The surface we are looking at is built mostly from β-strands, with hydrophobic side chains lying among charged ones and stretches of backbone open to hydrogen bonding. It belongs to a DUF4115 domain-containing protein from an Acidobacteriota bacterium, and the binder covering it is a nanobody. All structures and binding effects here are computed predictions, not experimental results.

The target sequence: MSDVVAGPAQAAAVPSPDAAELTTIRRVWMRVLVDGERVLEREVPAETRVPLTAGKTIVVRTGDGGAVRFSIGGQDQGFLGREGEVVTRTFTVPTPAAR

The starting nanobody: QVQLQESGGGLVQAGGSLRLSCAASERSSSISAVGWFRQAPGREREFLAQINLLFDETYYAESVKDRTTISRDNAKNTVYLEMNNLNADDTGIYFCAAGISFGGRKERHYKYWGQGTQVTVSS

Backbone model:
Amino acid sequence: MSDVVAGPAQAAAVPSPDAAELTTIRRVWMRVLVDGERVLEREVPAETRVPLTAGKTIVVRTGDGGAVRFSIGGQDQGFLGREGEVVTRTFTVPTPAAR
Amino acid sequence: QVQLQESGGGLVQAGGSLRLSCAASERSSSISAVGWFRQAPGREREFLAQINLLFDETYYAESVKDRTTISRDNAKNTVYLEMNNLNADDTGIYFCAAGISFGGRKERHYKYWGQGTQVTVSS
């Protein structure tokens, strides 16, 4: 019996425009606001994935910009800043398609 | 698929306390947060509290933060809401909700919803 059942032929899933993810490469403090609301404020272990969903904005402040990688809508934004740099970044999420 | 069930509602006297439970039908590693909302008659549903299941961090609406506690018992797959010093404005339907990401505390950020439990505060 096959180990894999192929699904219908479809394009690879496209992340929602409001889907985002932070990924850490070192232990790092960060504060994350989603649509103006604080959803995380703590030291985050290395190699941690933090999934986020926002309707408008994501604001990330971190004590080590070179320890945090960010993507939104499937677009990699790279690291938030340089290693050891205290940074705040604001990302605007594209408006979702009409329902 | 996650099913959520609230319990612990009912009639409470003013000045009293409530303790609501939100039980999930399964333990799911995709659930990142659980929140509690309430809806008074004729008003929009309002956020009360959220617990982040990754880090056990809690967040509260400013209006209730001084008298509200959200907590969980991972062994029972249950999240609790406690609220003290109730008044008539606390009357409404209380909902638990679960989200698959840290999407903030708005309704659209929660994928799964319970059916709600009525809390009525009498004088």

Numbering runs sequentially along each chain and follows no antibody scheme. The nanobody makes contact through CDR2 and CDR3, and each step changes the best design so far, which we call the parent.

We begin with Tyr59→Trp and Phe102→Leu. Tyr59, in CDR2, rests on the target's Val39 and hydrogen-bonds to its backbone. Phe102, in CDR3, covers target Val39, Leu40 and Val50 and pairs backbone to backbone with Pro51. The double mutant should bind more avidly than the parent. Trp59 lies against target Arg38 and Val39, Leu102 extends the backbone pairing to Thr53, and binder Arg105 gains a salt bridge to target Glu37. The smaller leucine may let the loop settle along the strand, though we cannot divide the credit. Both changes carry forward.

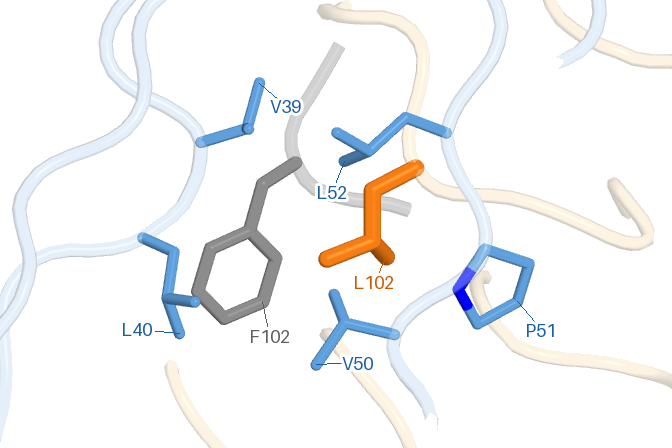
Phe102→Leu, with the old side chain gray, the new one orange, and target residues including Val39, Val50 and Pro51 blue. Dashes in these pictures mark polar contacts in a single prediction; the text follows the consensus of the predictions, so the two can differ.

Next come Gly104→Tyr and Tyr112→Arg. Gly104 grazes target Val34, Glu37 and Val39, while Tyr112 makes no lasting contact. By the model's reckoning, this variant is a weaker binder than the parent. Tyr104 reaches target Val34 and Asp35, but binder Arg105 and His109 lose hydrogen bonds to target Glu37 and Asp35, respectively. The added ring may displace its neighbours.

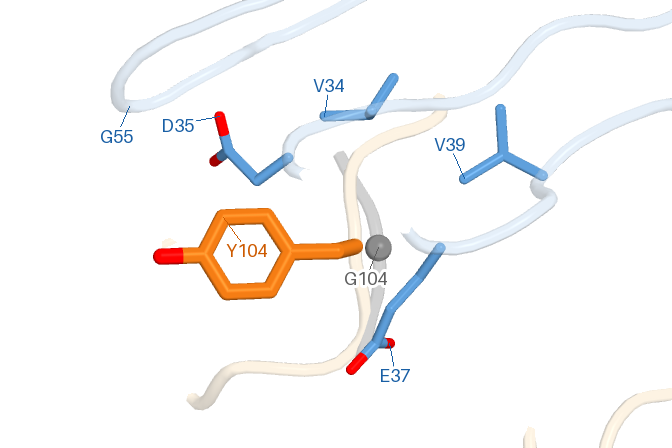
Gly104→Tyr beside target Val34, Asp35 and Glu37.

Now take Phe55→Pro, in CDR2, where the ring lies across target Leu40, Arg42, Val44 and Thr48. The change is predicted to make binding weaker. Of those partners proline keeps only Arg42, and CDR3 loses polar links to target Asp35. Proline is probably too compact to cover this patch.

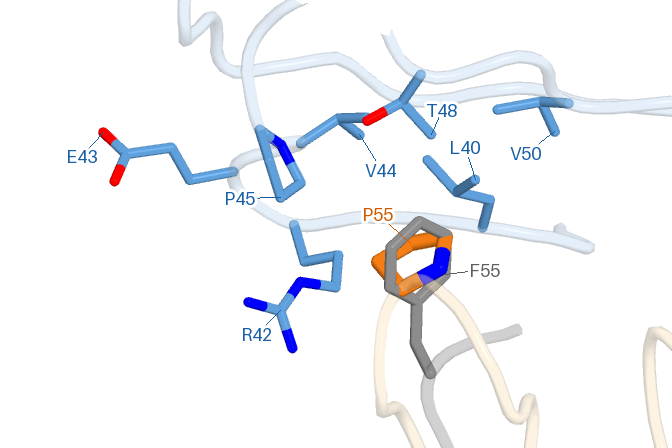
Phe55→Pro against target Leu40, Arg42 and Val44.

Phe55→Asp replaces the same ring on the same patch. Computed affinity stands far below that of the parent, and the model cannot place the binder reliably. Even with target Arg42 nearby, a short, charged side chain seems a poor substitute for a broad nonpolar face.

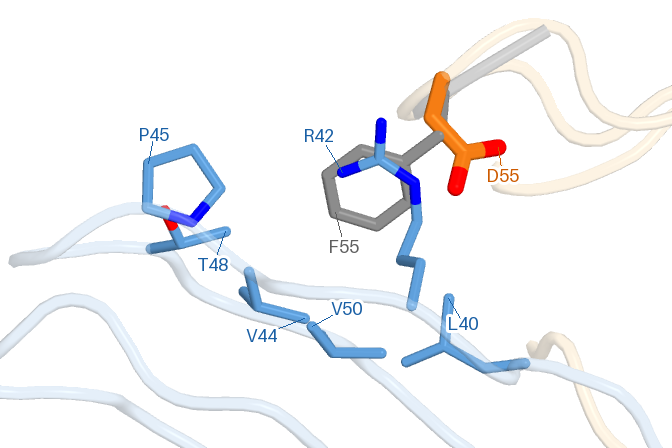
Phe55→Asp laid onto the parent's pose, near target Leu40, Arg42 and Val44.

We turn to Ser30→Gln and Asn52→Trp. Ser30, in CDR1, has no regular partner, and the binder's Asn52 only brushes target Val39 and Leu40. The result is likely a far poorer binder than the parent. No dependable pose emerges, so crowding by the tryptophan is only a guess.

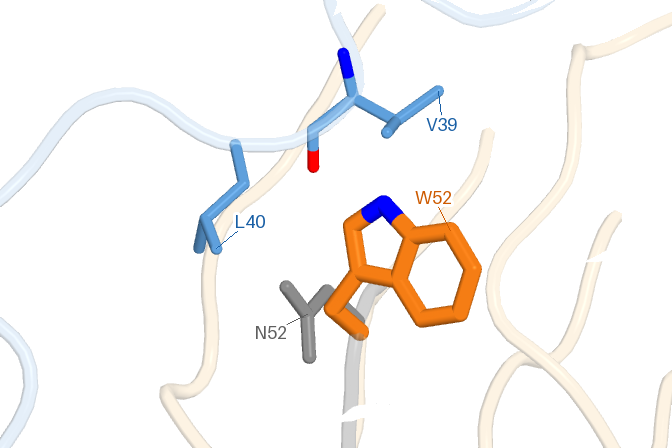
Asn52→Trp laid onto the parent's pose, beside target Val39 and Leu40.

Arg27→Gln alters a CDR1 residue with no sustained hold on the target. The mutant should bind about as well as the parent. Glutamine finds no partner either, which probably explains the indifference, although binder Leu102 picks up target Leu52. We keep the parent.

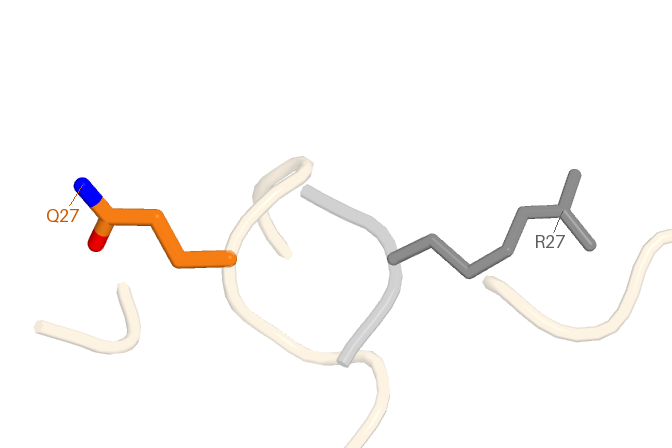
Arg27→Gln, with the parent laid onto the new pose and no target residue close enough to draw.

Also in CDR1 is Ser32→His, where the serine just reaches target Pro51. By the model's reckoning, this variant is about as good a binder as the parent. Histidine does settle against Pro51, but the added contact apparently buys little, and the change is not kept.

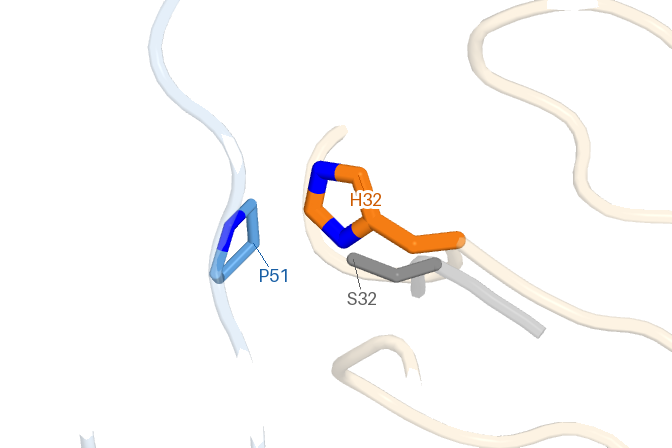
Ser32→His next to target Pro51.

Arg27→Asn returns to the arginine that lacks a steady partner. It is predicted to make binding little different. Asparagine also stays unengaged, as we would expect of a position outside the interface, and the parent stands.

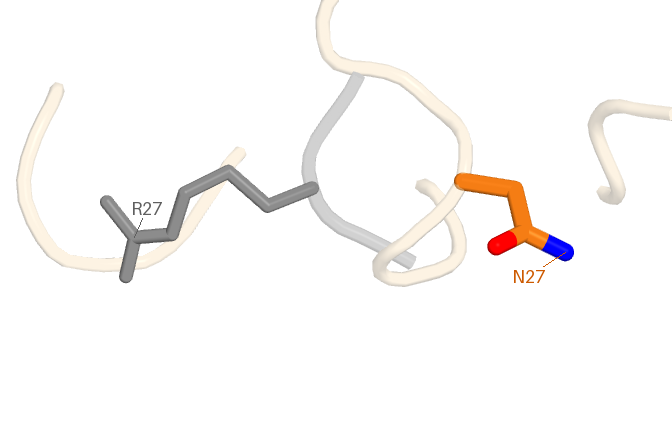
Arg27→Asn, with the parent laid onto the new pose and no target residue in range.

The next step pairs Ile100→Thr with Leu102→Phe. Ile100 skims target Pro51, while Leu102 touches target Val39 and pairs with the backbone of Pro51 and Thr53. Modelled affinity stands below that of the parent. Thr100 remains peripheral. The restored phenylalanine covers more surface but gives up the bond to Thr53. That echoes our first step and suggests backbone pairing matters more than bulk here, though neither step isolates position 102.

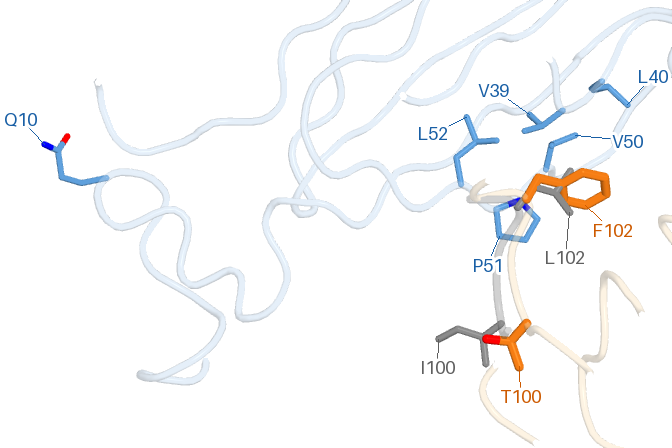
Leu102→Phe and Ile100→Thr near target Val39, Val50 and Pro51.

Consider Leu54→Trp, in CDR2, where the leucine sits on target Val50. This is likely a poorer binder than the parent. Tryptophan lies on target Pro51 instead, and binder His109 loses its hydrogen bond to target Asp35. The larger ring may fail to fit the leucine's place and shift the nanobody.

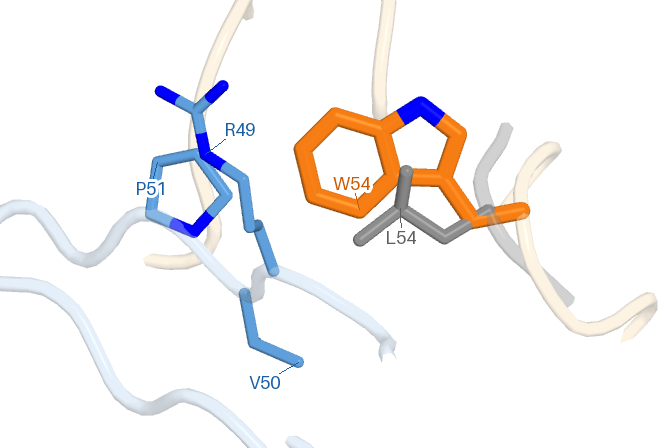
Leu54→Trp beside target Arg49, Val50 and Pro51.

Ser101→Gly removes a CDR3 side chain from a residue that touches target Pro51 and Leu52 and hydrogen-bonds to Thr53. The mutant should bind more avidly than the parent. Gly101 bonds to Thr53 through its backbone, and binder Leu102 now reaches target Leu40. Glycine's small size and conformational freedom plausibly let the loop lie closer to the strand. This becomes the parent.

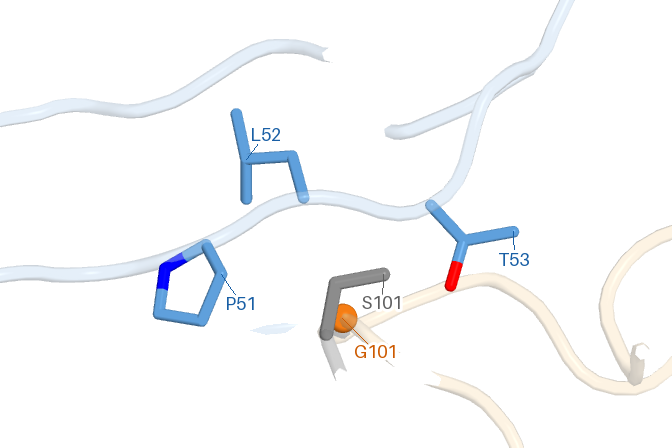
Ser101→Gly along target Pro51, Leu52 and Thr53.

Two residues along comes Gly103→Val, where the glycine lightly touches target Val34, Val39 and Thr53. By the model's reckoning, the variant is a weaker binder than the parent. Valine presses on Thr53, whose hydrogen bonding shifts from binder Gly101 to Ile100. The branched side chain may force a less favorable loop shape.

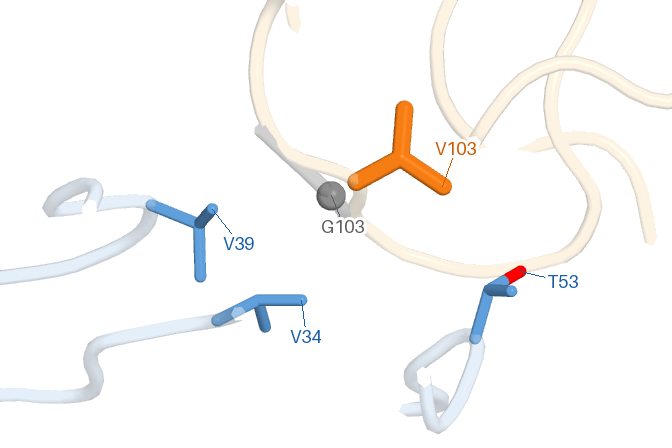
Gly103→Val among target Val34, Val39 and Thr53.

Now Phe55→Pro arrives with Gly103→Asn. In this parent, Phe55 covers target Leu40, Arg42 and Val44, and Gly103 still grazes target Val34, Val39 and Thr53. The pair is predicted to make binding far weaker. We have no trustworthy pose to inspect, but both positions have resisted change before, and the penalties may add up.

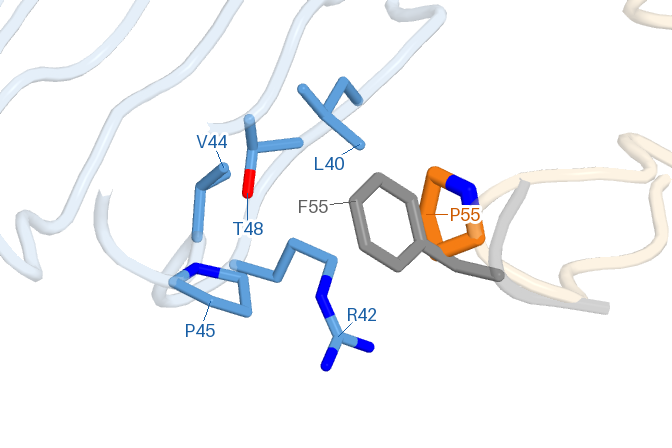
Phe55→Pro laid onto the parent's pose, near target Leu40, Arg42 and Val44.

Gly101→Leu puts a side chain on the residue whose backbone bonds to target Thr53. Predicted affinity stands far below that of the parent. Leucine touches target Pro51, Leu52 and Thr53, but the hydrogen bond goes, and binder Leu102 leaves target Leu40. The bulk probably props the loop away from the strand.

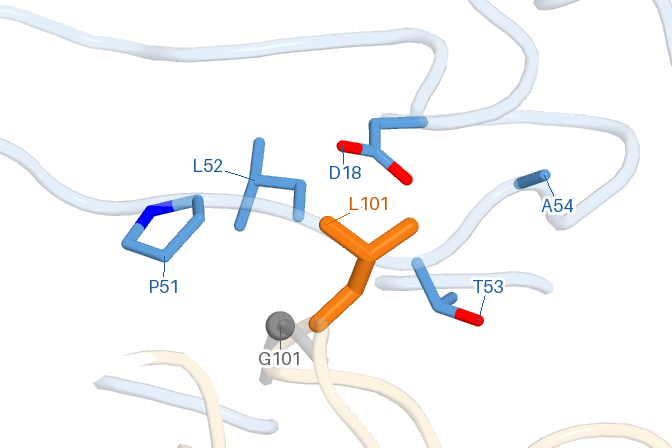
Gly101→Leu against target Pro51, Leu52 and Thr53.

Further along CDR3 is His109→Tyr. The histidine hydrogen-bonds to target Asp35 and rests on Thr53. Here we likely have a better binder than the parent. Tyrosine keeps both interactions and also lies against Asp35. Its longer, hydroxyl-tipped ring may fit well enough to outweigh losses elsewhere: binder Leu102 leaves target Leu40, and binder Lys106 loses a salt bridge to target Glu37. The change carries forward.

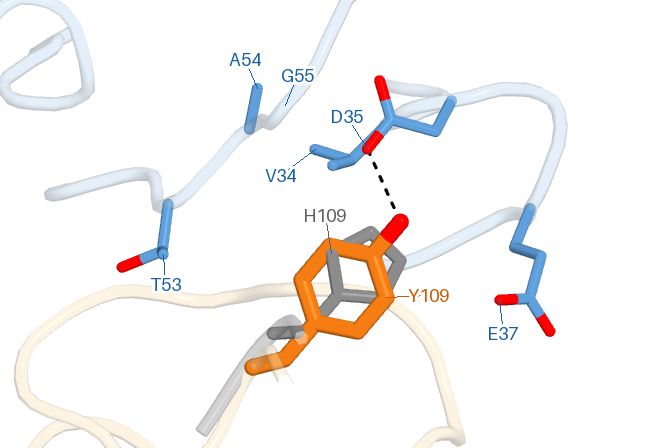
His109→Tyr beside target Asp35, Glu37 and Thr53.

Then we have Ile100→Leu with Tyr109→Ile. Ile100 only skims target Pro51 and Thr53, while Tyr109 holds target Asp35 and Thr53. The mutant should bind far less avidly than the parent, and its placement is uncertain. An isoleucine side chain cannot hydrogen-bond to Asp35, which is a plausible cause, though the change at 100 may contribute.

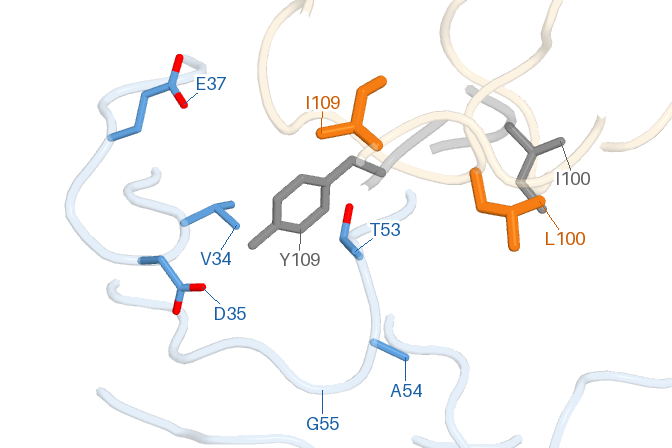
Tyr109→Ile and Ile100→Leu, with target Asp35, Glu37 and Thr53.

Gly101→Leu comes up again, now alongside Tyr109, with the glycine still bonded to target Thr53. By the model's reckoning, this variant is a far weaker binder than the parent. Leucine touches target Ala19, Pro51, Leu52 and Thr53, yet the backbone bond disappears and binder Tyr109 no longer lies against target Asp35. Again, extra packing seems unable to repay a disturbed loop.

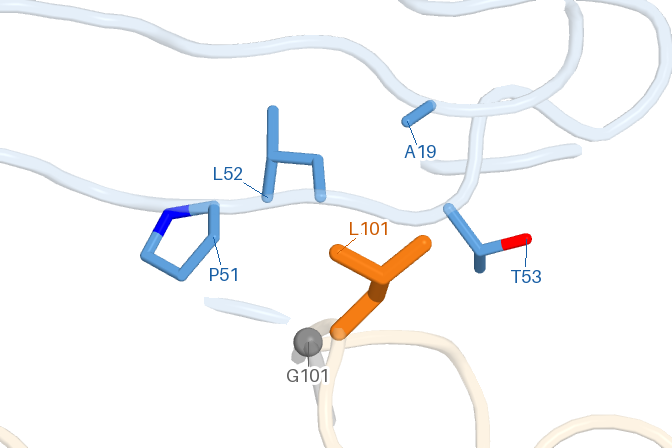
Gly101→Leu, with the parent laid onto the new pose, near target Ala19, Pro51, Leu52 and Thr53.

Now take Gly103→Asp with Tyr109→Trp. The glycine brushes target Val34, Val39 and Thr53, and the tyrosine engages target Asp35 and Thr53. Together the changes are predicted to make binding far weaker. The model settles on no reliable arrangement. A charge beside the valines could be costly, as could losing the tyrosine hydroxyl, and we cannot separate them.

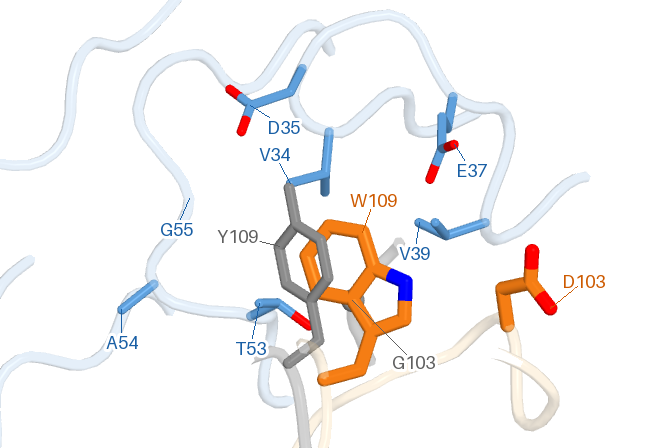
Tyr109→Trp and Gly103→Asp, with target Val34, Asp35, Val39 and Thr53.

The best design overall therefore carries Tyr59→Trp, Ser101→Gly, Phe102→Leu and His109→Tyr. It is predicted to bind far better than the starting nanobody, and its interface is modelled with confidence.

Its sequence: QVQLQESGGGLVQAGGSLRLSCAASERSSSISAVGWFRQAPGREREFLAQINLLFDETWYAESVKDRTTISRDNAKNTVYLEMNNLNADDTGIYFCAAGIGLGGRKERYYKYWGQGTQVTVSS

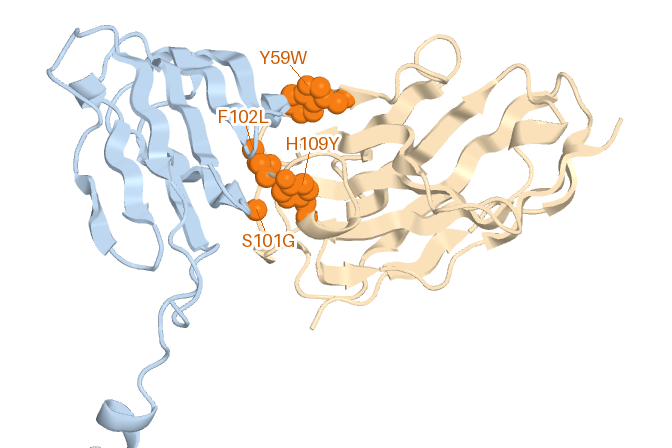
The whole final complex, with the target pale blue, the binder pale orange, and side chains that differ from the start as orange spheres.

So what does this target want? The predictions favor a CDR3 that lays its backbone along the target's Pro51 to Thr53. At binder position 101, glycine does better than serine and far better than leucine, and glycine also suits 103. Leucine at 102 and tryptophan at 59, favored as a pair, both rest on target Val39. In CDR2, the model prefers a broad aromatic ring at 55, across target Leu40, Arg42 and Val44, and leucine over tryptophan at 54, on target Val50. The target's acidic residues take polar partners, with Glu37 meeting binder Arg105 and Asp35 meeting binder Tyr109.

The CDR1 changes at 27 and 32 make little predicted difference. The predictions argue against proline or aspartate at 55 and bulk at 101 or 103. Less certainly, because those changes came in pairs, they also discourage large rings at binder positions 52 and 104 and replacing Tyr109. On this surface, they tend to favor preserving the loop's hydrogen bonds over adding side-chain contact.